Mutations in a minibinder against the ribonuclease P protein component

The target was the protein component of ribonuclease P, the enzyme that trims precursor tRNAs, from Alphaproteobacteria.

Target sequence: MDIQTIKKRRDFLKGNNAPYAAMPSVVVQSYLRTDEVVKTDDSIMMGITCSKKVGNAVTRNRAKRRLREAGKIVLKGIGLKKTNYIFIARKAVTVKVRFTELCNDIEVGIKTIHEREAGQ

The starting design was an 86-residue minibinder: QKVPLYLSRPAFEVFKRVIPAEYYSAEEDLFDIEGEGEDPIYEIEIPESAARRAAEYLRRLKLSPEDAEIFARILANIEINLPLLQ

Here is the predicted structure of the unmutated complex.
Amino acid sequence: MDIQTIKKRRDFLKGNNAPYAAMPSVVVQSYLRTDEVVKTDDSIMMGITCSKKVGNAVTRNRAKRRLREAGKIVLKGIGLKKTNYIFIARKAVTVKVRFTELCNDIEVGIKTIHEREAGQ
Amino acid sequence: QKVPLYLSRPAFEVFKRVIPAEYYSAEEDLFDIEGEGEDPIYEIEIPESAARRAAEYLRRLKLSPEDAEIFARILANIEINLPLLQ
Repeated sequence: MDIQTIKKRRDFLKGNNAPYAAMPSVVVQSYLRTDEVVKTDDSIMMGITCSKKVGNAVTRNRAKRRLREAGKIVLKGIGLKKTNYIFIARKAVTVKVRFTELCNDIEVGIKTIHEREAGQ
Repeated sequence: QKVPLYLSRPAFEVFKRVIPAEYYSAEEDLFDIEGEGEDPIYEIEIPESAARRAAEYLRRLKLSPEDAEIFARILANIEINLPLLQ
């Protein structure tokens, strides 16, 4: 399963109106790609964003690196085809929380959104 | 307990028309978009009680179809996040 990176600003901005789950160490957003242009691309895509209030450049880069690693692990297990996932760092917590708890928060956040979208 | 919201500027403008200002705090943050620059996002905190009544606020106002759709998405996110409060 190939996890690709969201590279365009407009695709991050589409997440602003997407479902999100605010977990203790991460905010998880996801949305299904329904654009006709991407209809044949069924990859799972991941993007990372971070408020400047999380810290200086070193702290923000560490938070993003941790999210990227955790996100890849979780999405390999539960990521949906044709879906964009955006992980948002949370001040203080994302950089310091145990990695296993970061993965768990991502997983629970994704499952929460999926269950609400499915109407379960 | 407070529900966090993350709203674009257009969504925040709709939110302000529906939710009385005394029920929330709002802060504009710049979010770095990986490799693409920065984008402003409004971080809102709304009390659990007001969050549970948000649908009532919508029903009391006549919003354009576009604004109503935006607020419906805000409501959906409130509903996702209410069970996550601890």

The site on the target included a basic stretch around R9, the segment from N16 to M23, a strand from I48 to S51 followed by K52 and K53, and the helix bearing T112 and R116. The starting binder paired its second strand with the target at C50 and K52 and laid its third helix along P19 to M23. All structures and binding outcomes described here were computational estimates, and none was measured. Each step mutated the best design so far, the incumbent, and was compared with it.

Step 1 changed L to N at position 30, D to I at 39, N to V at 77 and I to T at 80. Together these were predicted to leave complex formation about unaffected, and the starting design stayed. Binder N30 kept the backbone hydrogen bond to target K52, while I39 replaced a salt bridge to target R9 with packing. In the third helix, V77 lost the hydrogen bonds to the backbone of target A18 and Y20. T80 gave up target P19 and A21 but hydrogen-bonded to R116, which also gained a salt bridge from binder E79. Gains and losses may have offset each other.

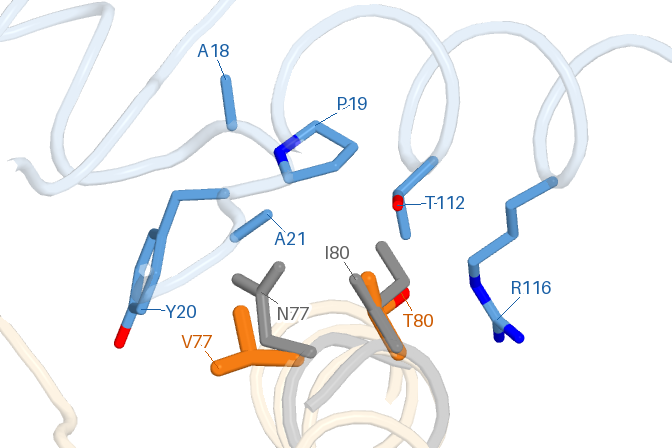
I to T at 80 and N to V at 77 near target P19, Y20, A21 and R116, with old side chains gray, new ones orange and target residues blue. Dashes in these pictures mark polar contacts in a single prediction; the text follows the consensus of the predictions, so the two can differ.

Step 2 changed L to V at position 5, E to Q at 34, N to M at 77 and L to Y at 84. In simulations, this variant was predicted to bind far less favorably than the incumbent and had no reliable placement. Binder E34 had formed a salt bridge with target R68, which neutral glutamine cannot do. L84 had rested on target A21, M23 and T112, where tyrosine may have been too bulky. No single mutation could be blamed.

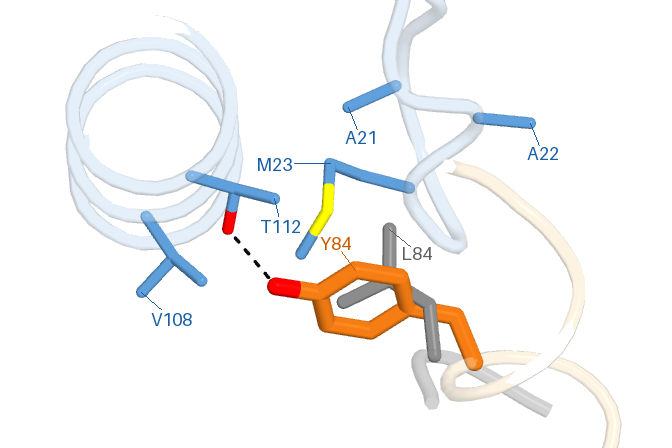
L to Y at 84, with target A21, M23 and T112.

Step 3 changed L to E at position 30 and I to L at 80. The variant was predicted to bind less tightly than the incumbent. Binder E30 added a salt bridge to target K52, but binder E38 stopped packing against that lysine, suggesting competition for one partner. L80 left target P19 and reached T112 and I113. The added contacts brought no net benefit.

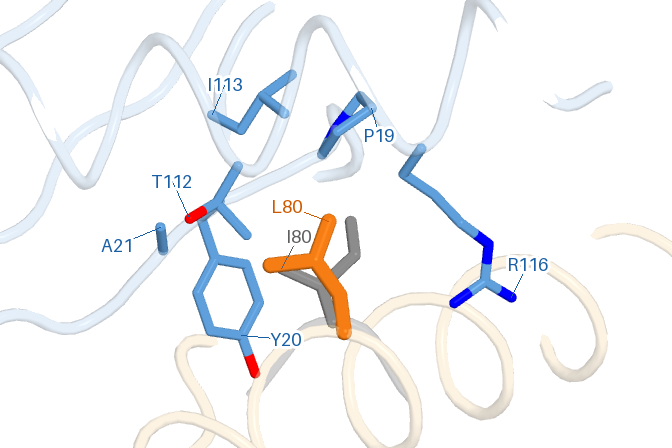
I to L at 80, with target P19, A21, T112, I113 and R116.

Step 4 changed Y to S at position 6 and D to Q at 32. Applied to the incumbent, the pair strongly disfavored predicted binding and left the arrangement of the complex uncertain. Binder Y6 had covered target Y20 and V27, which serine is too small to do. D32, on the paired strand, had formed salt bridges with target R60 and K64 that depended on its charge. Either loss could have been responsible.

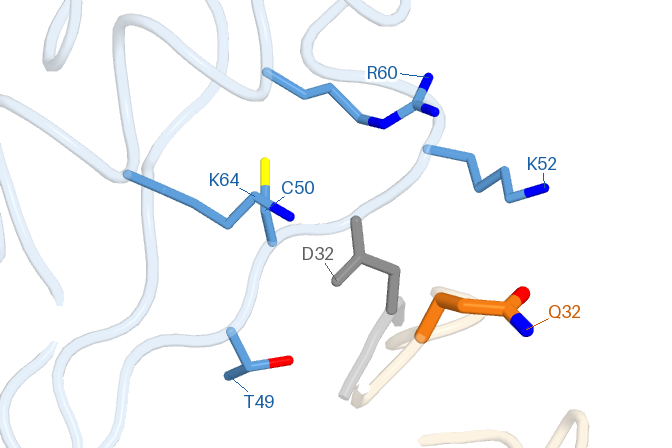
D to Q at 32, overlaid on the incumbent's pose, with target C50, R60 and K64.

Step 5 changed L to K at position 5, E to K at 27, F to M at 31 and N to G at 77. The model indicated that these heavily disfavored complex formation, and it found no dependable binding mode. Lysine at 27 reversed the charge that had paired with target K53. Methionine removed the ring lying against target C50, S51 and I88, and glycine removed a hydrogen-bonding side chain while probably loosening the third helix.

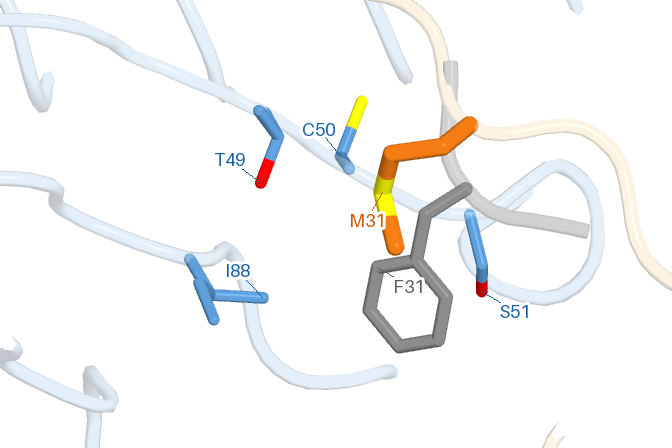
F to M at 31, with target C50, S51 and I88.

Step 6 changed Y to L at position 6, S to G at 8, L to N at 30 and D to N at 39. In the modelled complex, this variant was predicted to bind more favorably, and it became the incumbent. Binder L6 still packed against target V27 and added a backbone hydrogen bond to Y20, while G8 only grazed target N16. N30 kept its backbone bond to target K52, and N39 exchanged the salt bridge with target R9 for a hydrogen bond to N16. Elsewhere, binder I41 met target N16, and binder R73 gained packing on target P19 and a salt bridge with E117. A closer fit around N16 to Y20 plausibly helped, though no mutation was tested alone.

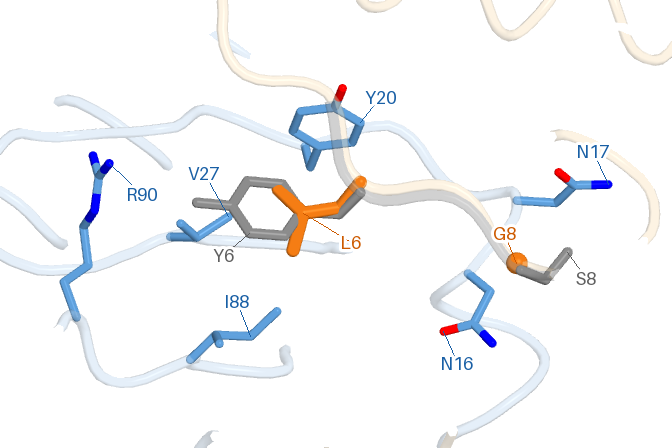
Y to L at 6 and S to G at 8, with target N16, N17, Y20 and V27.

Step 7 changed E to K at position 28 and F to H at 31. The variant was predicted to bind more tightly, and both mutations were carried forward. Binder H31 lay along target T49, C50 and S51, giving up I88 but hydrogen-bonding to the backbone of S51. Histidine offers a flat ring with polar nitrogens, which may suit an exposed strand edge. Binder N30 lost its backbone bond to target K52. Position 28 made no lasting target contact before or after, but an indirect contribution could not be excluded.

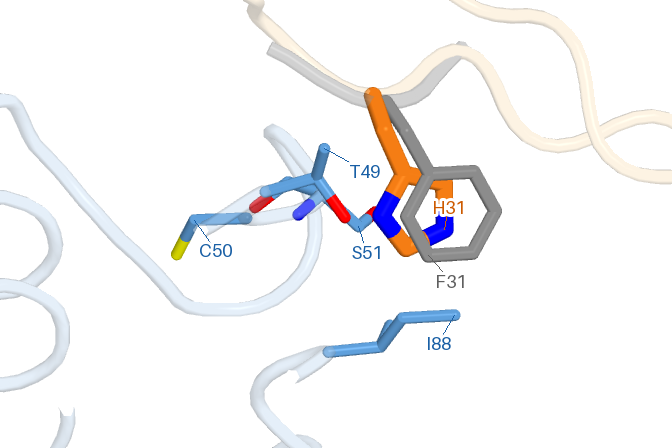
F to H at 31, with target T49, C50, S51 and I88.

Step 8 changed E to L at position 36 and I to V at 80. On the new incumbent, these strongly disfavored predicted binding. Binder E36, in the third strand, had touched target R9, whereas L36 spread over K7, K8, R9 and F12. V80 retained contact with target R116. Despite the broader packing, an acid had been removed from a basic patch, binder H31 lost its hydrogen bond to target S51, and binder L6 no longer packed against target Y20.

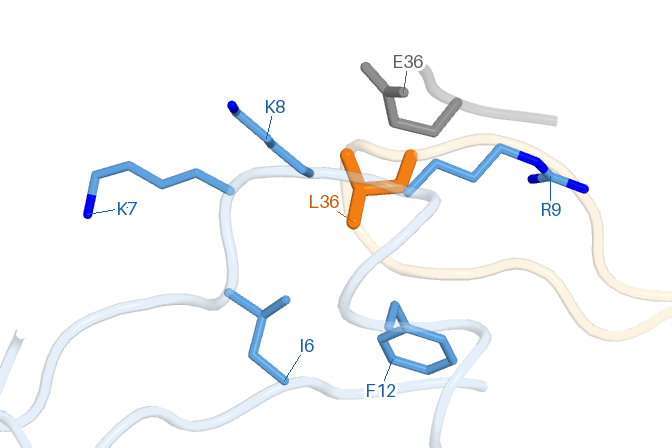
E to L at 36, with target K7, K8, R9 and F12.

Step 9 changed N to F at position 77 and N to M at 81. These were computed to disfavor complex formation severely, with no trustworthy pose. The asparagines, a helical turn apart, had hydrogen-bonded to the target backbone, N77 at A18 and Y20, and N81 at Y20 and A22. Neither replacement could do so. Since valine at 77 had been tolerated in step 1, the extra bulk or the loss of both amides may have been the problem.

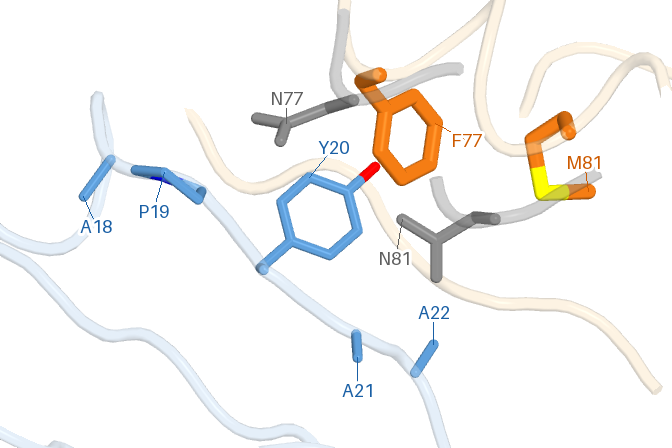
N to F at 77 and N to M at 81, overlaid on the incumbent's pose, with target A18 to A22.

Step 10 changed N to H at position 30 and E to D at 36. In simulations, the variant was expected to bind less favorably than the incumbent. Binder H30 restored the backbone hydrogen bond to target K52, but D36 scarcely reached target K7 and R9. Aspartate kept the charge on a shorter side chain, suggesting that reach also mattered at 36.

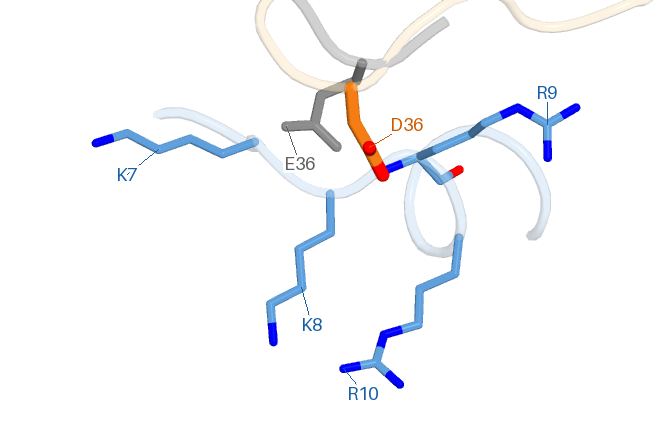
E to D at 36, with target K7, K8 and R9.

Step 11 changed L to S at position 5, L to H at 7, E to L at 79 and I to V at 80. The variant was predicted to bind far less tightly and could not be placed with confidence. Binder L5 and L7 had only brushed the target, so their contacts explained little, although they may have supported the first strand. Binder E79 and I80 had both engaged target R116, and leucine at 79 removed a negative charge near that arginine.

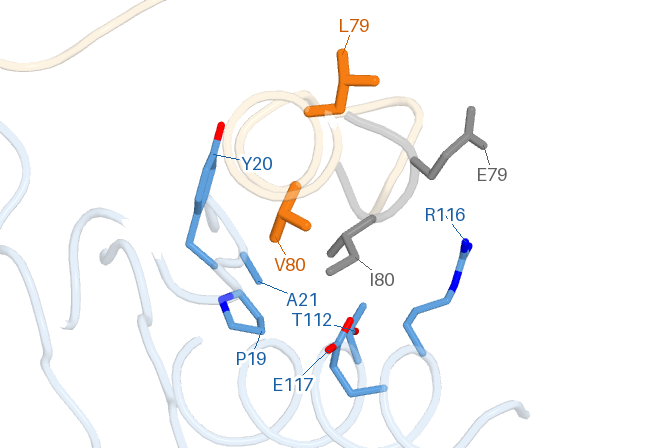
E to L at 79 and I to V at 80, overlaid on the incumbent's pose, with target T112, R116 and E117.

Step 12 changed L to F at position 6 and E to D at 79. Applied to the incumbent, the pair disfavored modelled binding by a wide margin. Binder F6 kept leucine's contacts with target Y20 and V27 and added A22. D79 lost the backbone hydrogen bond to target R116, and binder I41 came away from target N16. Aspartate's poorer helix-forming tendency may have contributed, but the contacts did not fully explain so large a drop.

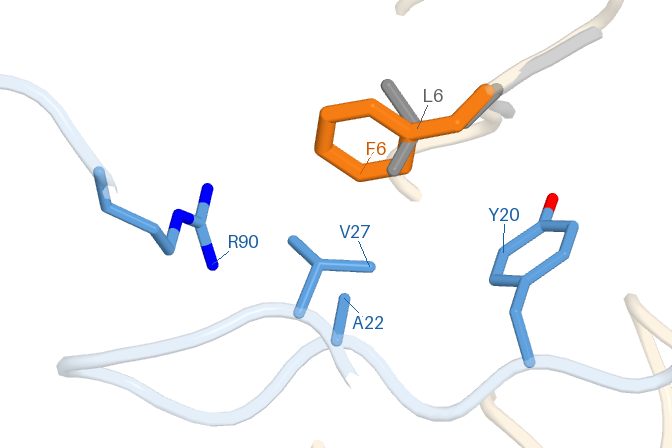
L to F at 6, with target Y20, A22 and V27.

Step 13 changed E to R at position 27, E to V at 36, R to F at 73 and I to L at 80. The set was expected to disfavor complex formation strongly. Binder R27 put a positive charge beside target K53 in place of a salt bridge, and F73 gave up the salt bridge with target E117. V36 packed against target R9 and F12, and L80 again reached target T112 and I113. The added nonpolar contact apparently did not make up for the poorer charge pairing.

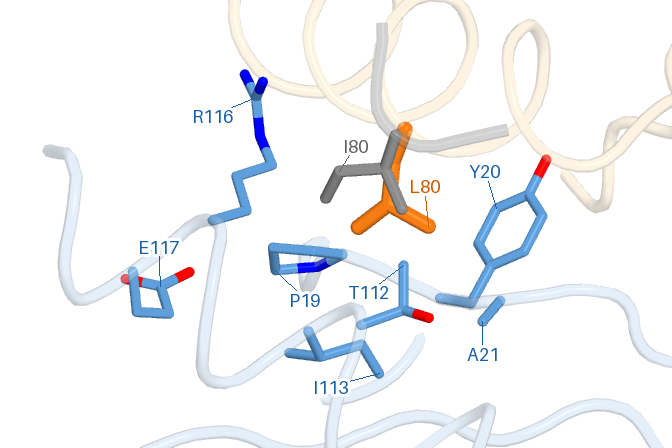
I to L at 80, with target A21, T112, I113 and R116.

Step 14 changed H to I at position 31 and E to Q at 38. The variant was computed to bind less favorably than the incumbent. Binder I31 still touched target T49 and S51 but lost C50 and the hydrogen bond to S51. Q38 kept its backbone bond to target R9 but lost the salt bridge with K52. Each mutation removed a polar interaction, so either could have caused the decline.

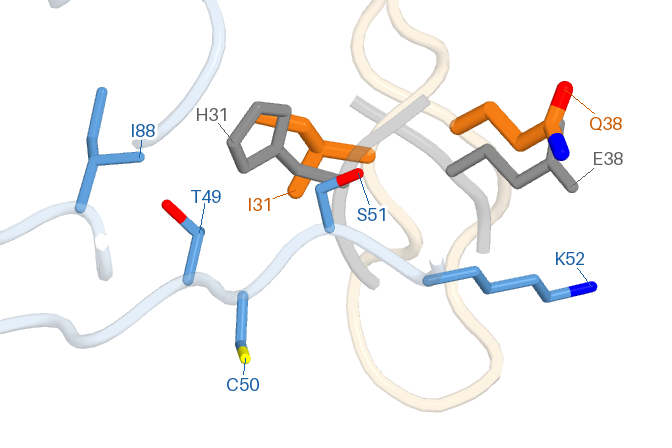
H to I at 31 and E to Q at 38, with target T49 to K52.

Step 15 changed L to H at position 7 and E to D at 27. Predicted binding was much weaker than the incumbent's, and no convincing pose emerged. The shorter acid at 27 may have fallen short of target K53. However, histidine at 7 had also been present in step 11, so disturbance of the binder's first strand was equally plausible.

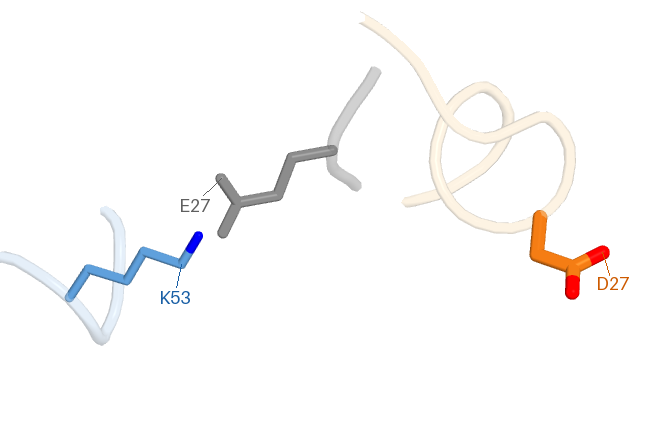
E to D at 27, overlaid on the incumbent's pose, with target K53.

Step 16 changed L to Y at position 7 and E to G at 79. In the incumbent, these strongly disfavored predicted binding and left the pose unresolved. Binder L7 had made only marginal contact with target N16, and E79 had bonded to target R116 through its backbone. Such contacts did not account for the result. A bulky ring in the first strand or a glycine in the third helix may have unsettled the binder itself.

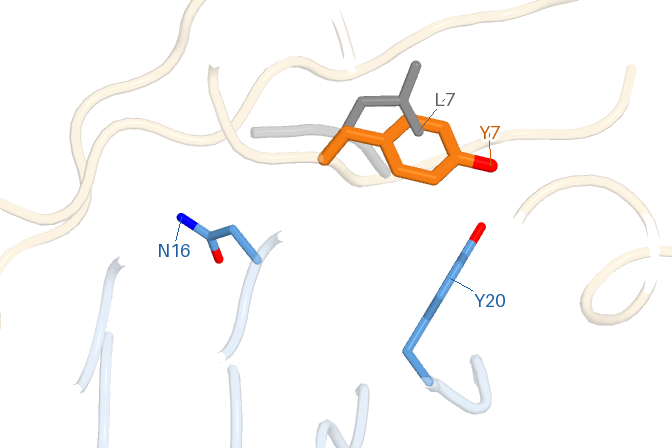
L to Y at 7, with target N16 and Y20.

The best design overall came from step 7. It differed from the start by Y to L at 6, S to G at 8, E to K at 28, L to N at 30, F to H at 31 and D to N at 39. It was predicted to bind far better than the starting design, with a confidently modelled interface.

Final sequence: QKVPLLLGRPAFEVFKRVIPAEYYSAEKDNHDIEGEGENPIYEIEIPESAARRAAEYLRRLKLSPEDAEIFARILANIEINLPLLQ

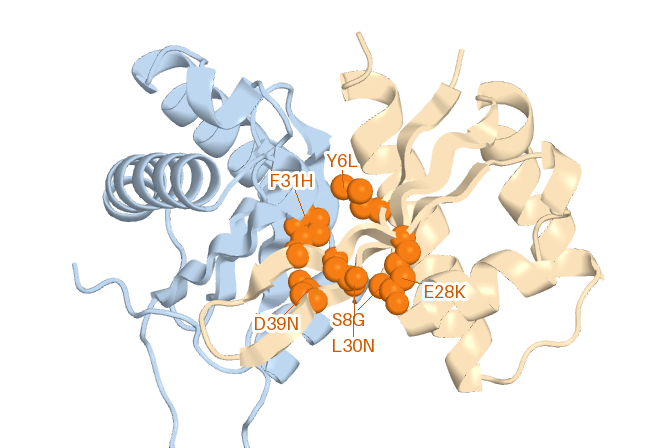
The whole final complex, with the target pale blue, the binder pale orange and side chains that differ from the start as orange spheres.

The predictions favored a binder that met this target's exposed backbone with hydrogen bonds and its basic residues with acids. Along the target strand, that meant a polar ring, histidine, at binder position 31 and aspartate at 32, paired with target C50 and bridged to K64. Glutamates at 27, 36 and 38 served target K53, R9 and K52, respectively, while binder I33 packed against target R9 and F12. Around target N16 to M23, the favored design had leucine at 6, glycine at 8, asparagines at 39, 77 and 81, and leucine at 84. Binder R73 paired with target E117, and binder E79 and I80 met target R116.

The predictions argued against positive charge at 27, shortened or neutralized acids at 27, 32, 36, 38 and 79, bulkier side chains at 77, 81 and 84, and leucine or valine at 80. Variants that replaced binder L5 or L7 also fared poorly, despite how little those residues touched the target. Extra nonpolar contact was not a reliable guide to improvement. Because every step combined mutations, these preferences remained inferences about individual positions.